The target was the flagellar secretion chaperone FliS from Eubacteriales, a member of a family that escorts flagellin before its export. The binder was a nanobody (VHH) of 121 residues, numbered here sequentially along the chain rather than by an antibody scheme.

Target sequence: MLENPYQQYKQISIMTASPGELTLMLYDGCLKQIGLANKFIDSHEKKNIALQKAQAILTELMSTLDMDYEISYNLFHMYEFIFRLLVHANIKNSKEDLDHASALLSDLRQAWAETVNKHRRGLHNDE

Starting nanobody: QVQLVESGGGLVQAGGSLRLSCAASGYTSGIFLMGWFRQAPGKEREGVAAMFGISGLTLYADSVKGRFTISRDKGKNTVYLQMDSLKPEDTATYYCAALLSFSTSSADYQWGQGTQVTVSS

Computed backbone of the complex, before any changes:
């Protein structure tokens, strides 16, 4: 049975990753930490550690933006909004804010993954 | 532009340990990703471990998870690769690599000269 080509490509080593694929890895790391914060919502210490790591990853993502490009302003605003959701979630112990942050970041990840797949196909078709 | 200086390679018995280090200099901006690749004779170069510059998020190849640990100096310009429980299959030239910024078209690393690790049975 033939496997989904996009599923097969996800098994490529992280060290051959393009900058776009590295961005996906940052999204995945951030989503994992939000998930851990949700799991440990009743443990202030564990929740706080996970959210601090998620916030550091968002800071990393913001730092990678080249503000000479219009899309970077949109990404910066979205990352900053997600960051604020995580801060509010931590203070209010709010699963709803965590779910909102996770959903937004998942949407960003999906859009980036589609762009990475299109670019990767272009590189394979280019000589 | 950036200079990467590796050290710590050598010959070791199977089951032994080595610690590689890589110091980055000649660069005034932060490094986006820094880590280690390896290439064995007759094989393609493969990633081993890497660390993101701000967050410290670490990435490992499946073949080295649990045996190798990437870490960094307080100043964040030196990374280390602690290699424990070494196997003959780990024999390779190990390259330090740094990614300074995004490129729209490639994952082009700045590379060190490489250091040989040989694991005898």
């Amino acid at each position: 049975m033939l496997e989904n080509p996009y599923q097969q490509y996800k098994q490529i080593s992280i060290m051959t990753a393009s900058p776009g694929e590295l961005t996906l890895m940052l999204y995945d790391g951030c989503l994992k930490q939000i998930g851990l914060a949700n799991k440990f919502i009743d443990s202030h210490e564990k929740k706080n550690i996970a959210l601090q790591k998620a916030q550091a990853i968002l800071t990393e993502l913001m730092s990678t933006l080249d503000m000479d490009y219009e899309i970077s302003y949109n990404l910066f605003h979205m990352y900053e909004f997600i960051f604020r959701l995580l801060v509010h979630a931590n203070i209010k112990n709010s699963k709803e804010d965590l779910d909102h942050a996770s959903a937004l970041l998942s949407d960003l990840r999906q859009a980036w993954a589609e762009t990475v797949n299109k670019h990767r196909r272009g590189l394979h078709n280019d000589e | 532009q950036v200079q990467l200086v590796e050290s710590g390679g050598g010959l070791v018995q199977a089951g032994g340990s080595l610690r590689l280090s890589c110091a980055a200099s000649g660069y005034t901006s932060g490094i986006f990703l820094m880590g280690w690749f390896r290439q064995a004779p007759g094989k393609e170069r493969e990633g081993v471990a890497a660390m993101f510059g701000i967050s410290g998020l670490t990435l490992y190849a499946d073949s080295v998870k649990g045996r190798f640990t990437i870490s960094r100096d307080k100043g964040k310009n030196t990374v280390y690769l602690q290699m424990d429980s070494l196997k003959p299959e780990d024999t390779a030239t190990y390259y330090c690599a740094a990614l300074l910024s995004f490129s729209t078209s490639s994952a082009d690393y700045q590379w060190g000269q490489g250091t040989q690790v040989t694991v005898s049975s």

The site on FliS combined a largely hydrophobic helical stretch (P19, L22, M25, L26, G29) with a more polar one (A56, I57, T59, E60, S63, T64), flanked by loop residues I14 to S18, L65, D66 and Y69. Nothing was measured in the lab, so every structure and every effect described here came from computation.

Trial 1 examined binding for the S55T variant, and the predicted result was a large loss relative to the starting design. In CDR2, S55 had rested against the target's A56, I57 and E60, hydrogen bonding to E60 through both backbone and side chain. With threonine, no reliable pose emerged. Threonine keeps the hydroxyl but adds a methyl branch, which may have been awkward so close to the helix. The edit was dropped.

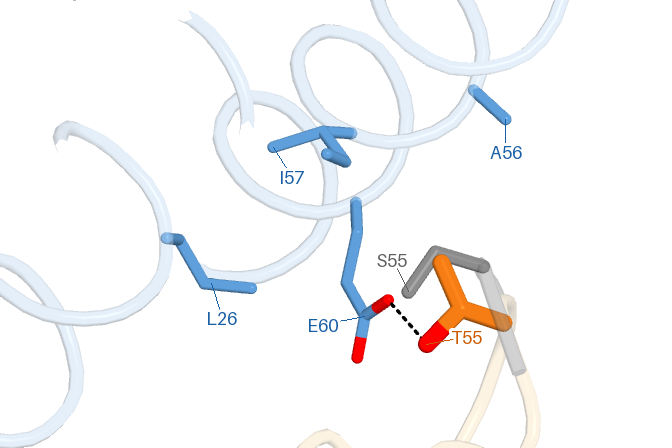
S55T beside target L26, A56, I57 and E60, with the old side chain in gray, the new one in orange and target residues in blue. In every panel, a dashed line is a polar contact in that particular model; the text follows the consensus of the predictions, so the two can differ.

In trial 2, the predicted affinity of the F102R+T104F variant came out ahead of the starting design. Within CDR3, F102 had lain against the target's P19 and T64, while T104 made no lasting contact. Afterwards R102 had no stable partner, but F104 covered P19, T64 and also L22. The aromatic ring had in effect moved along the loop and reached more hydrophobic surface, a plausible benefit, although the two edits were not separated. This variant became the current lead.

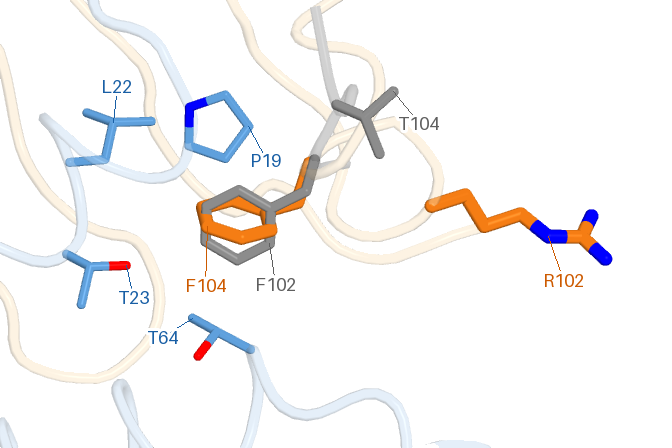
F102R+T104F near target P19, L22, T23 and T64, with the old binder laid onto the new pose.

In trial 3, grafting S101Y onto the current lead improved its modelled grip on the target. S101 in CDR3 had made no consistent contact. Tyrosine lay against the target's E60, S63 and T64 and hydrogen bonded to E60, while the binder's F32 gained contact with target L22. A long ring tipped with a hydroxyl probably suited this polar face by covering surface and satisfying the carboxylate at once. The edit was kept.

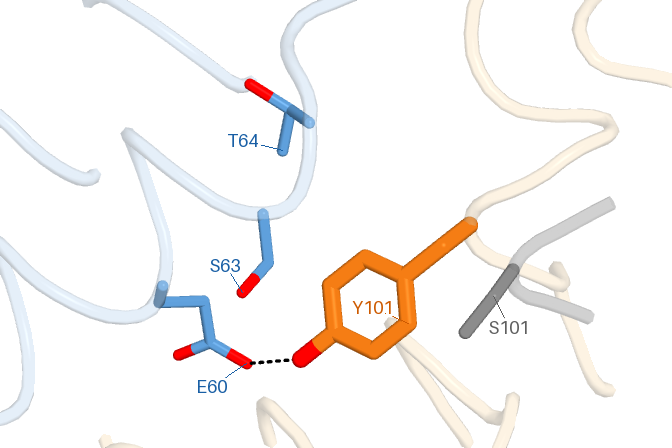
S101Y with target E60, S63 and T64.

Trial 4 introduced L33F+F104R, which was predicted to help binding. In CDR1, L33 had only grazed the target's L22, and the larger phenylalanine settled against it. R104 gave up the ring's contacts and merely brushed P19. Elsewhere, the binder's L99 met target P19, R102 reached D66, and S55 added contact with E60. Better coverage of L22 and these adjustments may have offset the lost ring, but neither edit could be credited alone. Both entered the current lead.

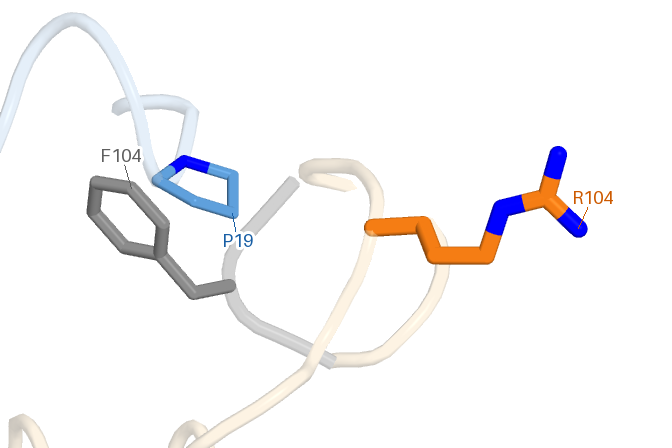
F104R near target P19, with the old binder laid onto the new pose.

When F52S+S103M was introduced in trial 5, predicted binding weakened sharply. F52 in CDR2 had spanned the target's L22, M25, L26 and E60, whereas serine offered only a hydrogen bond to E60. Position 103 hardly reached P19 with either side chain. The binder's Y101 gained contact with E60, but F32, I54 and R102 lost contacts with target E60, T59 and D66, respectively. Uncovering the hydrophobic patch seemed the likelier cause, and the pair was discarded.

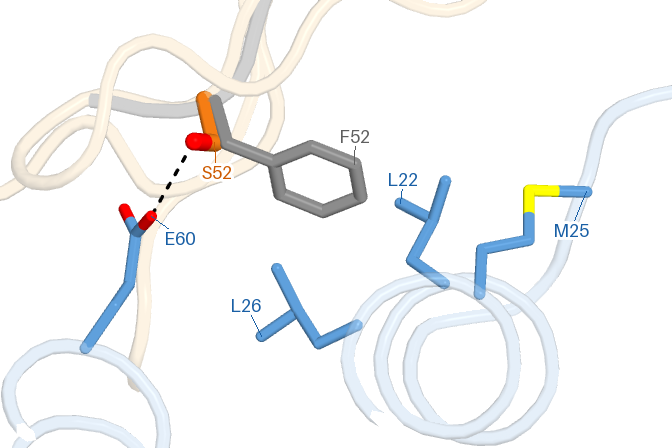
F52S with target L22, M25, L26 and E60.

In silico, the affinity of trial 6's S55D+S106T variant declined steeply relative to the current lead. S55 had been hydrogen bonded to the target's E60, and S106 in CDR3 had touched T16. The variant could not be placed with confidence. Aspartate would have put a larger, negative group where a hydroxyl had paired with glutamate, a plausible problem, though S106T may have contributed. Neither edit was kept.

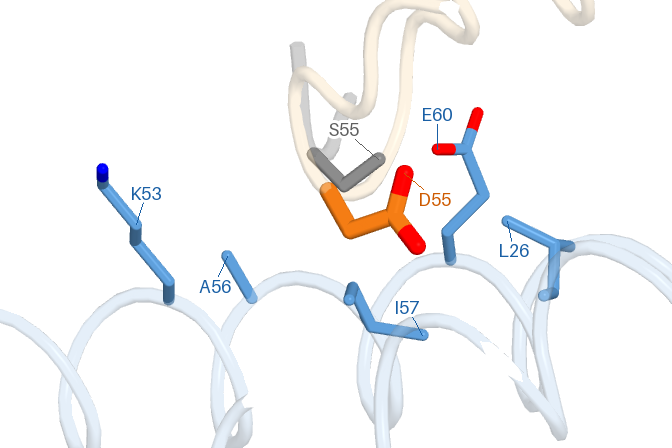
S55D near target L26, A56, I57 and E60, with the variant laid onto the earlier design's pose.

Trial 7 tested F32K+I54F, and the computed result was a large loss of binding against the current lead. F32 in CDR1 had bridged both helices, touching the target's L22, L26, E60 and T64. I54 in CDR2 had sat against T59 and E60, with a backbone hydrogen bond to the latter. No dependable pose remained to inspect. A charged lysine probably made a poor cover for the leucines, and a ring at 54 may have added crowding. Both edits were set aside.

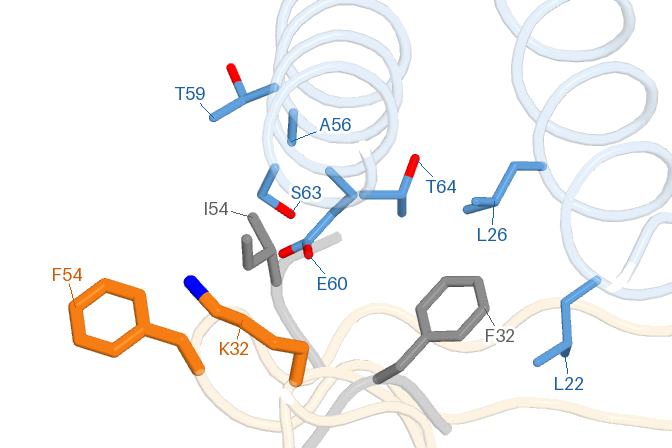
F32K+I54F with target L22, L26, T59, E60 and T64.

In trial 8, the modelled affinity of the G53D variant came out ahead of the current lead. G53 in CDR2 had made a backbone hydrogen bond to the target's E60. Aspartate preserved it but brought a like charge close by, and the binder's S55 lost some packing against E60. These contacts did not explain the gain, although replacing a flexible glycine might have steadied the loop. The edit was carried forward.

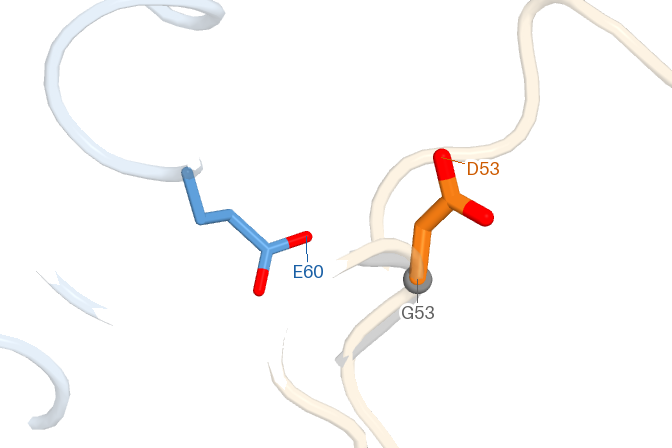
G53D beside target E60.

In trial 9, adding R102K+Y109W loosened the current lead's predicted grip. R102 had leaned on the target's D66, but lysine made no lasting contact despite carrying the same charge. Y109 in CDR3 had both rested on target A17 and hydrogen bonded to its backbone, and tryptophan retained only the bond. Each seemingly conservative swap thus shed a contact, and either could have mattered. The pair was dropped.

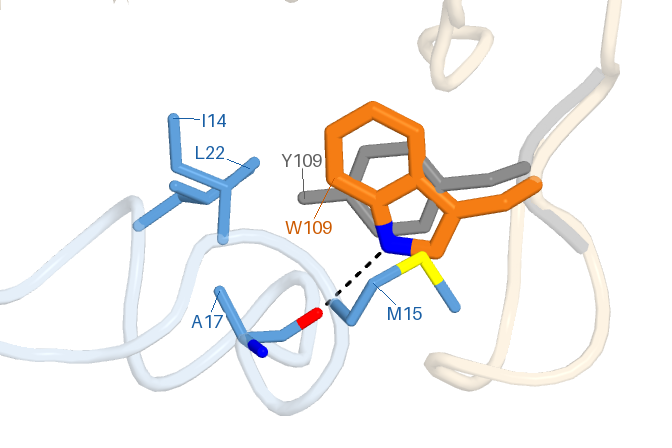
Y109W with target I14, M15, A17 and L22.

The edit in trial 10, A50Y, was predicted to hinder binding. A50 in CDR2 had not engaged the target, whereas tyrosine reached its M25. The binder's F52 also picked up M25, and its L57 met target L26, but the pose shifted. The bulky ring may have won these contacts by pushing the nanobody out of a better fit. Alanine stayed.

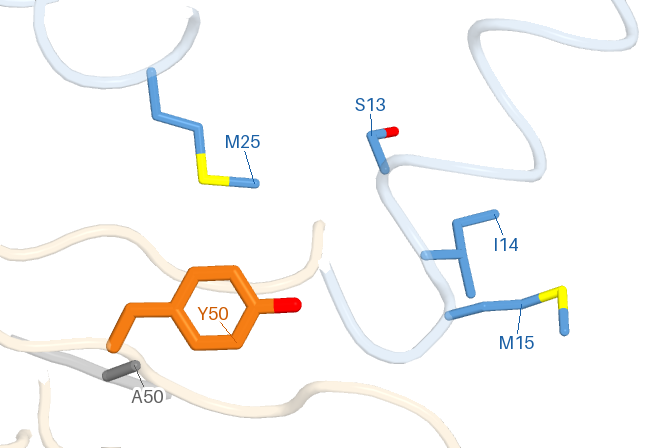
A50Y with target S13, I14, M15 and M25.

With F32K+D53L introduced in trial 11, computed binding weakened greatly. K32 lost the ring's hold on the target's L22, L26 and T64, and L53 lost the backbone hydrogen bond to E60, leaving both only skimming that glutamate. The binder's I54 and Y101 also lost their bonds to E60, and Y101 left S63. New contacts, including a hydrogen bond from R104 to target Y69, evidently did not compensate. Both variants carrying K32 had fared badly, which cast suspicion on it without isolating it. Neither edit was retained.

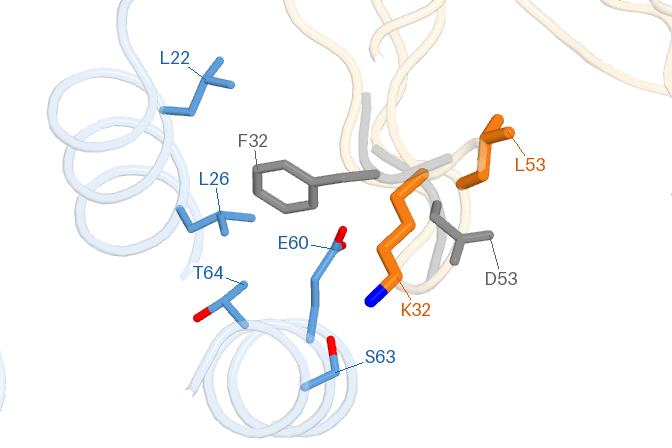
F32K+D53L with target L22, L26, E60, S63 and T64.

For F52L+R102Y in trial 12, in silico affinity fell far below that of the current lead. F52 had covered the target's L22, L26 and E60, and R102 had touched D66. The variant yielded no trustworthy pose. Together with trial 5, this suggested that position 52 needed the breadth of a ring and that hydrophobicity alone was not enough, though a second edit was present both times. The pair was rejected.

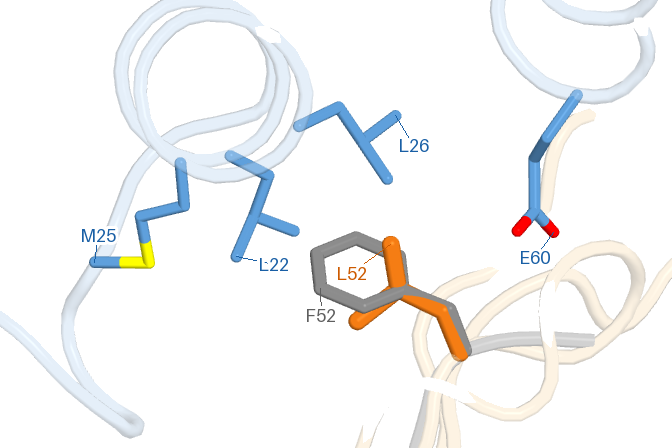
F52L near target L22, M25, L26 and E60, with the variant laid onto the earlier design's pose.

Trial 13 examined Y109M, and the prediction was a large loss of binding relative to the current lead. Methionine gave up both the packing on target A17 and the hydrogen bond to its backbone, touching P19 in a different pose. Its side chain cannot donate a hydrogen bond, so an anchor that helped orient the nanobody had probably been removed. Tyrosine stayed.

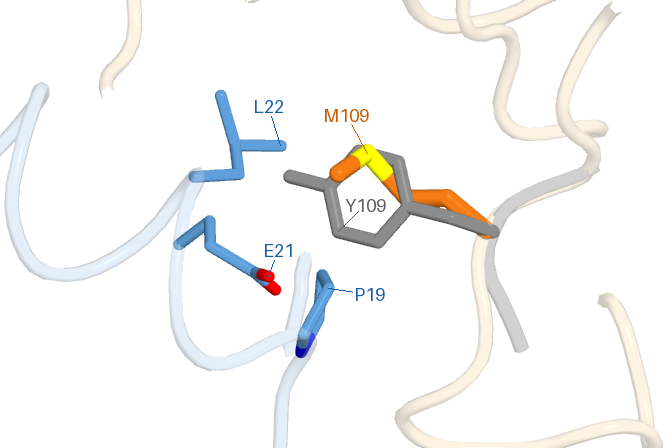
Y109M near target P19, E21 and L22, with the old binder laid onto the new pose.

In trial 14, the expected affinity of the S106F variant came out behind the current lead. Serine and phenylalanine both touched the target's T16, so the contacts offered no clear explanation. The ring added hydrophobic bulk without finding another partner, and it was not kept.

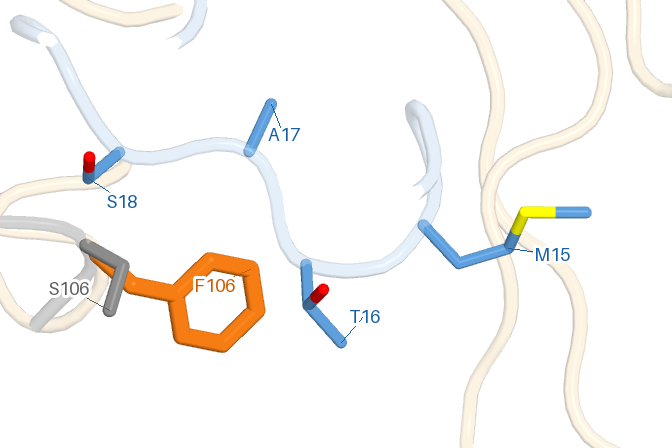
S106F with target M15, T16, A17 and S18.

Grafting Y101M onto the current lead in trial 15 loosened its modelled grip. Methionine still touched the target's S63 but lost T64 and the hydrogen bond to E60. In CDR2, D53 lost its backbone bond to E60 and I54 left target T59, although S55 and L57 gained contacts. As in trial 3, tyrosine's combination of reach and a hydroxyl appeared to matter, and it was retained.

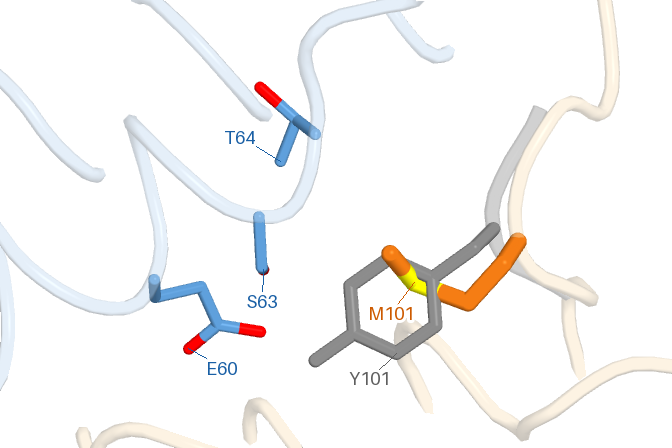
Y101M with target E60, S63 and T64.

Trial 16 combined S55T+Y109R, which was predicted to hinder binding severely. This time T55 kept serine's contacts and hydrogen bonds, so the edit did not necessarily break them. R109 bonded to the backbone of the target's M15 and A17 but no longer packed on A17. The pose shifted, bringing new contacts that included the binder's F37 with target I14 and W111 with M15. A poorer overall fit may have been responsible, with S55T suspect from trial 1. Both edits were dropped.

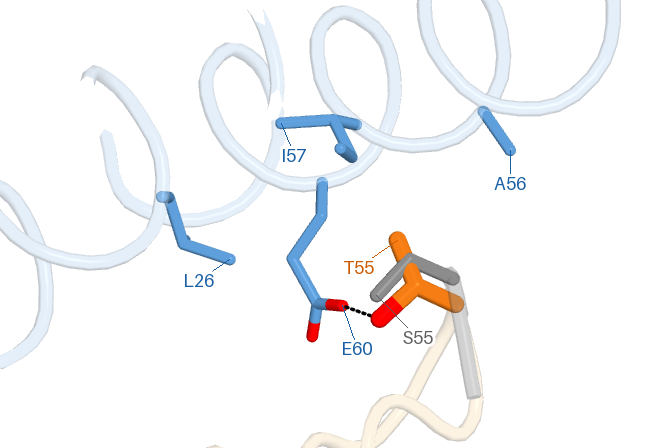
S55T with target L26, A56, I57 and E60.

When L99I was introduced in trial 17, predicted binding stayed about the same. Both side chains at this CDR3 position rested on the target's P19, suggesting that the contact tolerated either shape of aliphatic group. The current lead kept leucine.

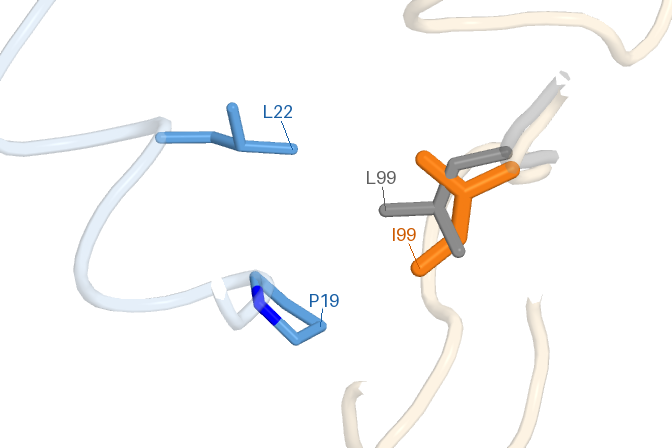
L99I with target P19 and L22.

In trial 18, the computed affinity of the G35H variant declined markedly relative to the current lead. G35 in CDR1 had no regular target contact, and histidine only grazed the target's M15. The binder's D53 no longer sat close to target E60. These changes did not explain so large a loss, though there may have been little room for a side chain. Glycine stayed.

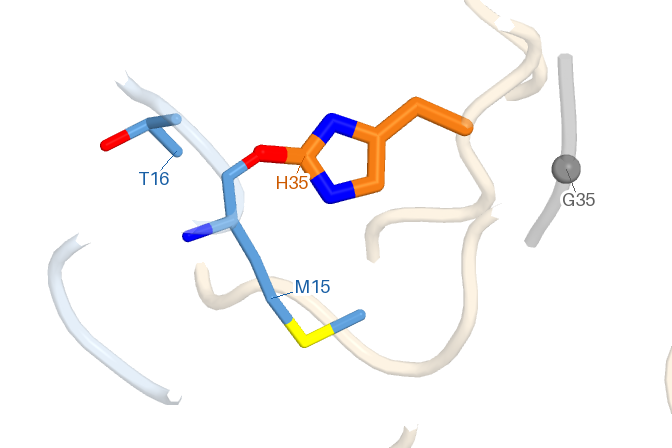
G35H near target M15 and T16.

The best design overall was therefore the one from trial 8, which differed from the start by L33F+G53D+S101Y+F102R+T104R. It was predicted to bind far better than the starting nanobody, with a confidently modelled interface.

Final nanobody: QVQLVESGGGLVQAGGSLRLSCAASGYTSGIFFMGWFRQAPGKEREGVAAMFDISGLTLYADSVKGRFTISRDKGKNTVYLQMDSLKPEDTATYYCAALLYRSRSSADYQWGQGTQVTVSS

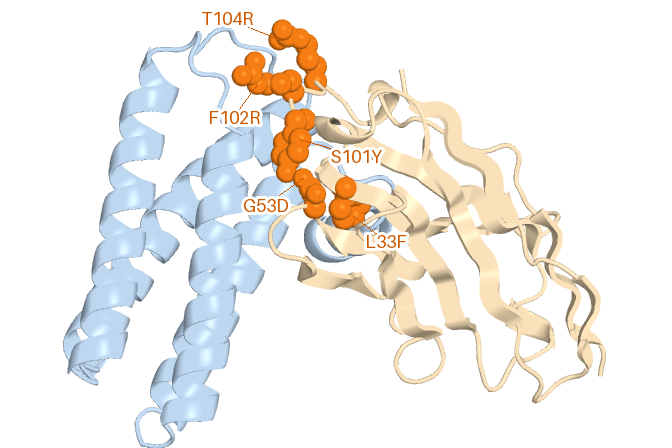
The final complex, with the target in pale blue, the binder in pale orange and side chains that differ from the start as orange spheres.

Taken together, the predictions favored aromatic cover for the target's L22 and L26, supplied by the binder's F32 and F52, with F33 joining on L22, although the evidence came from paired edits. They favored hydrogen bonds around target E60, from the backbone of binder residues 53 to 55, a small serine at 55 and a tyrosine at 101. Aspartate was preferred to glycine at 53 despite its charge. At the edges, they favored tyrosine at 109 against target A17, leucine or isoleucine at 99 against P19 and, more tentatively, arginine at 102 beside D66.

The predictions argued against replacing the rings at 32 and 52 with charged or smaller groups, enlarging S55, or removing the hydrogen bond donors at 101 and 109. They also disfavored bulk at 35, 50 and 106, where a bigger side chain touched the target yet lowered the expected affinity.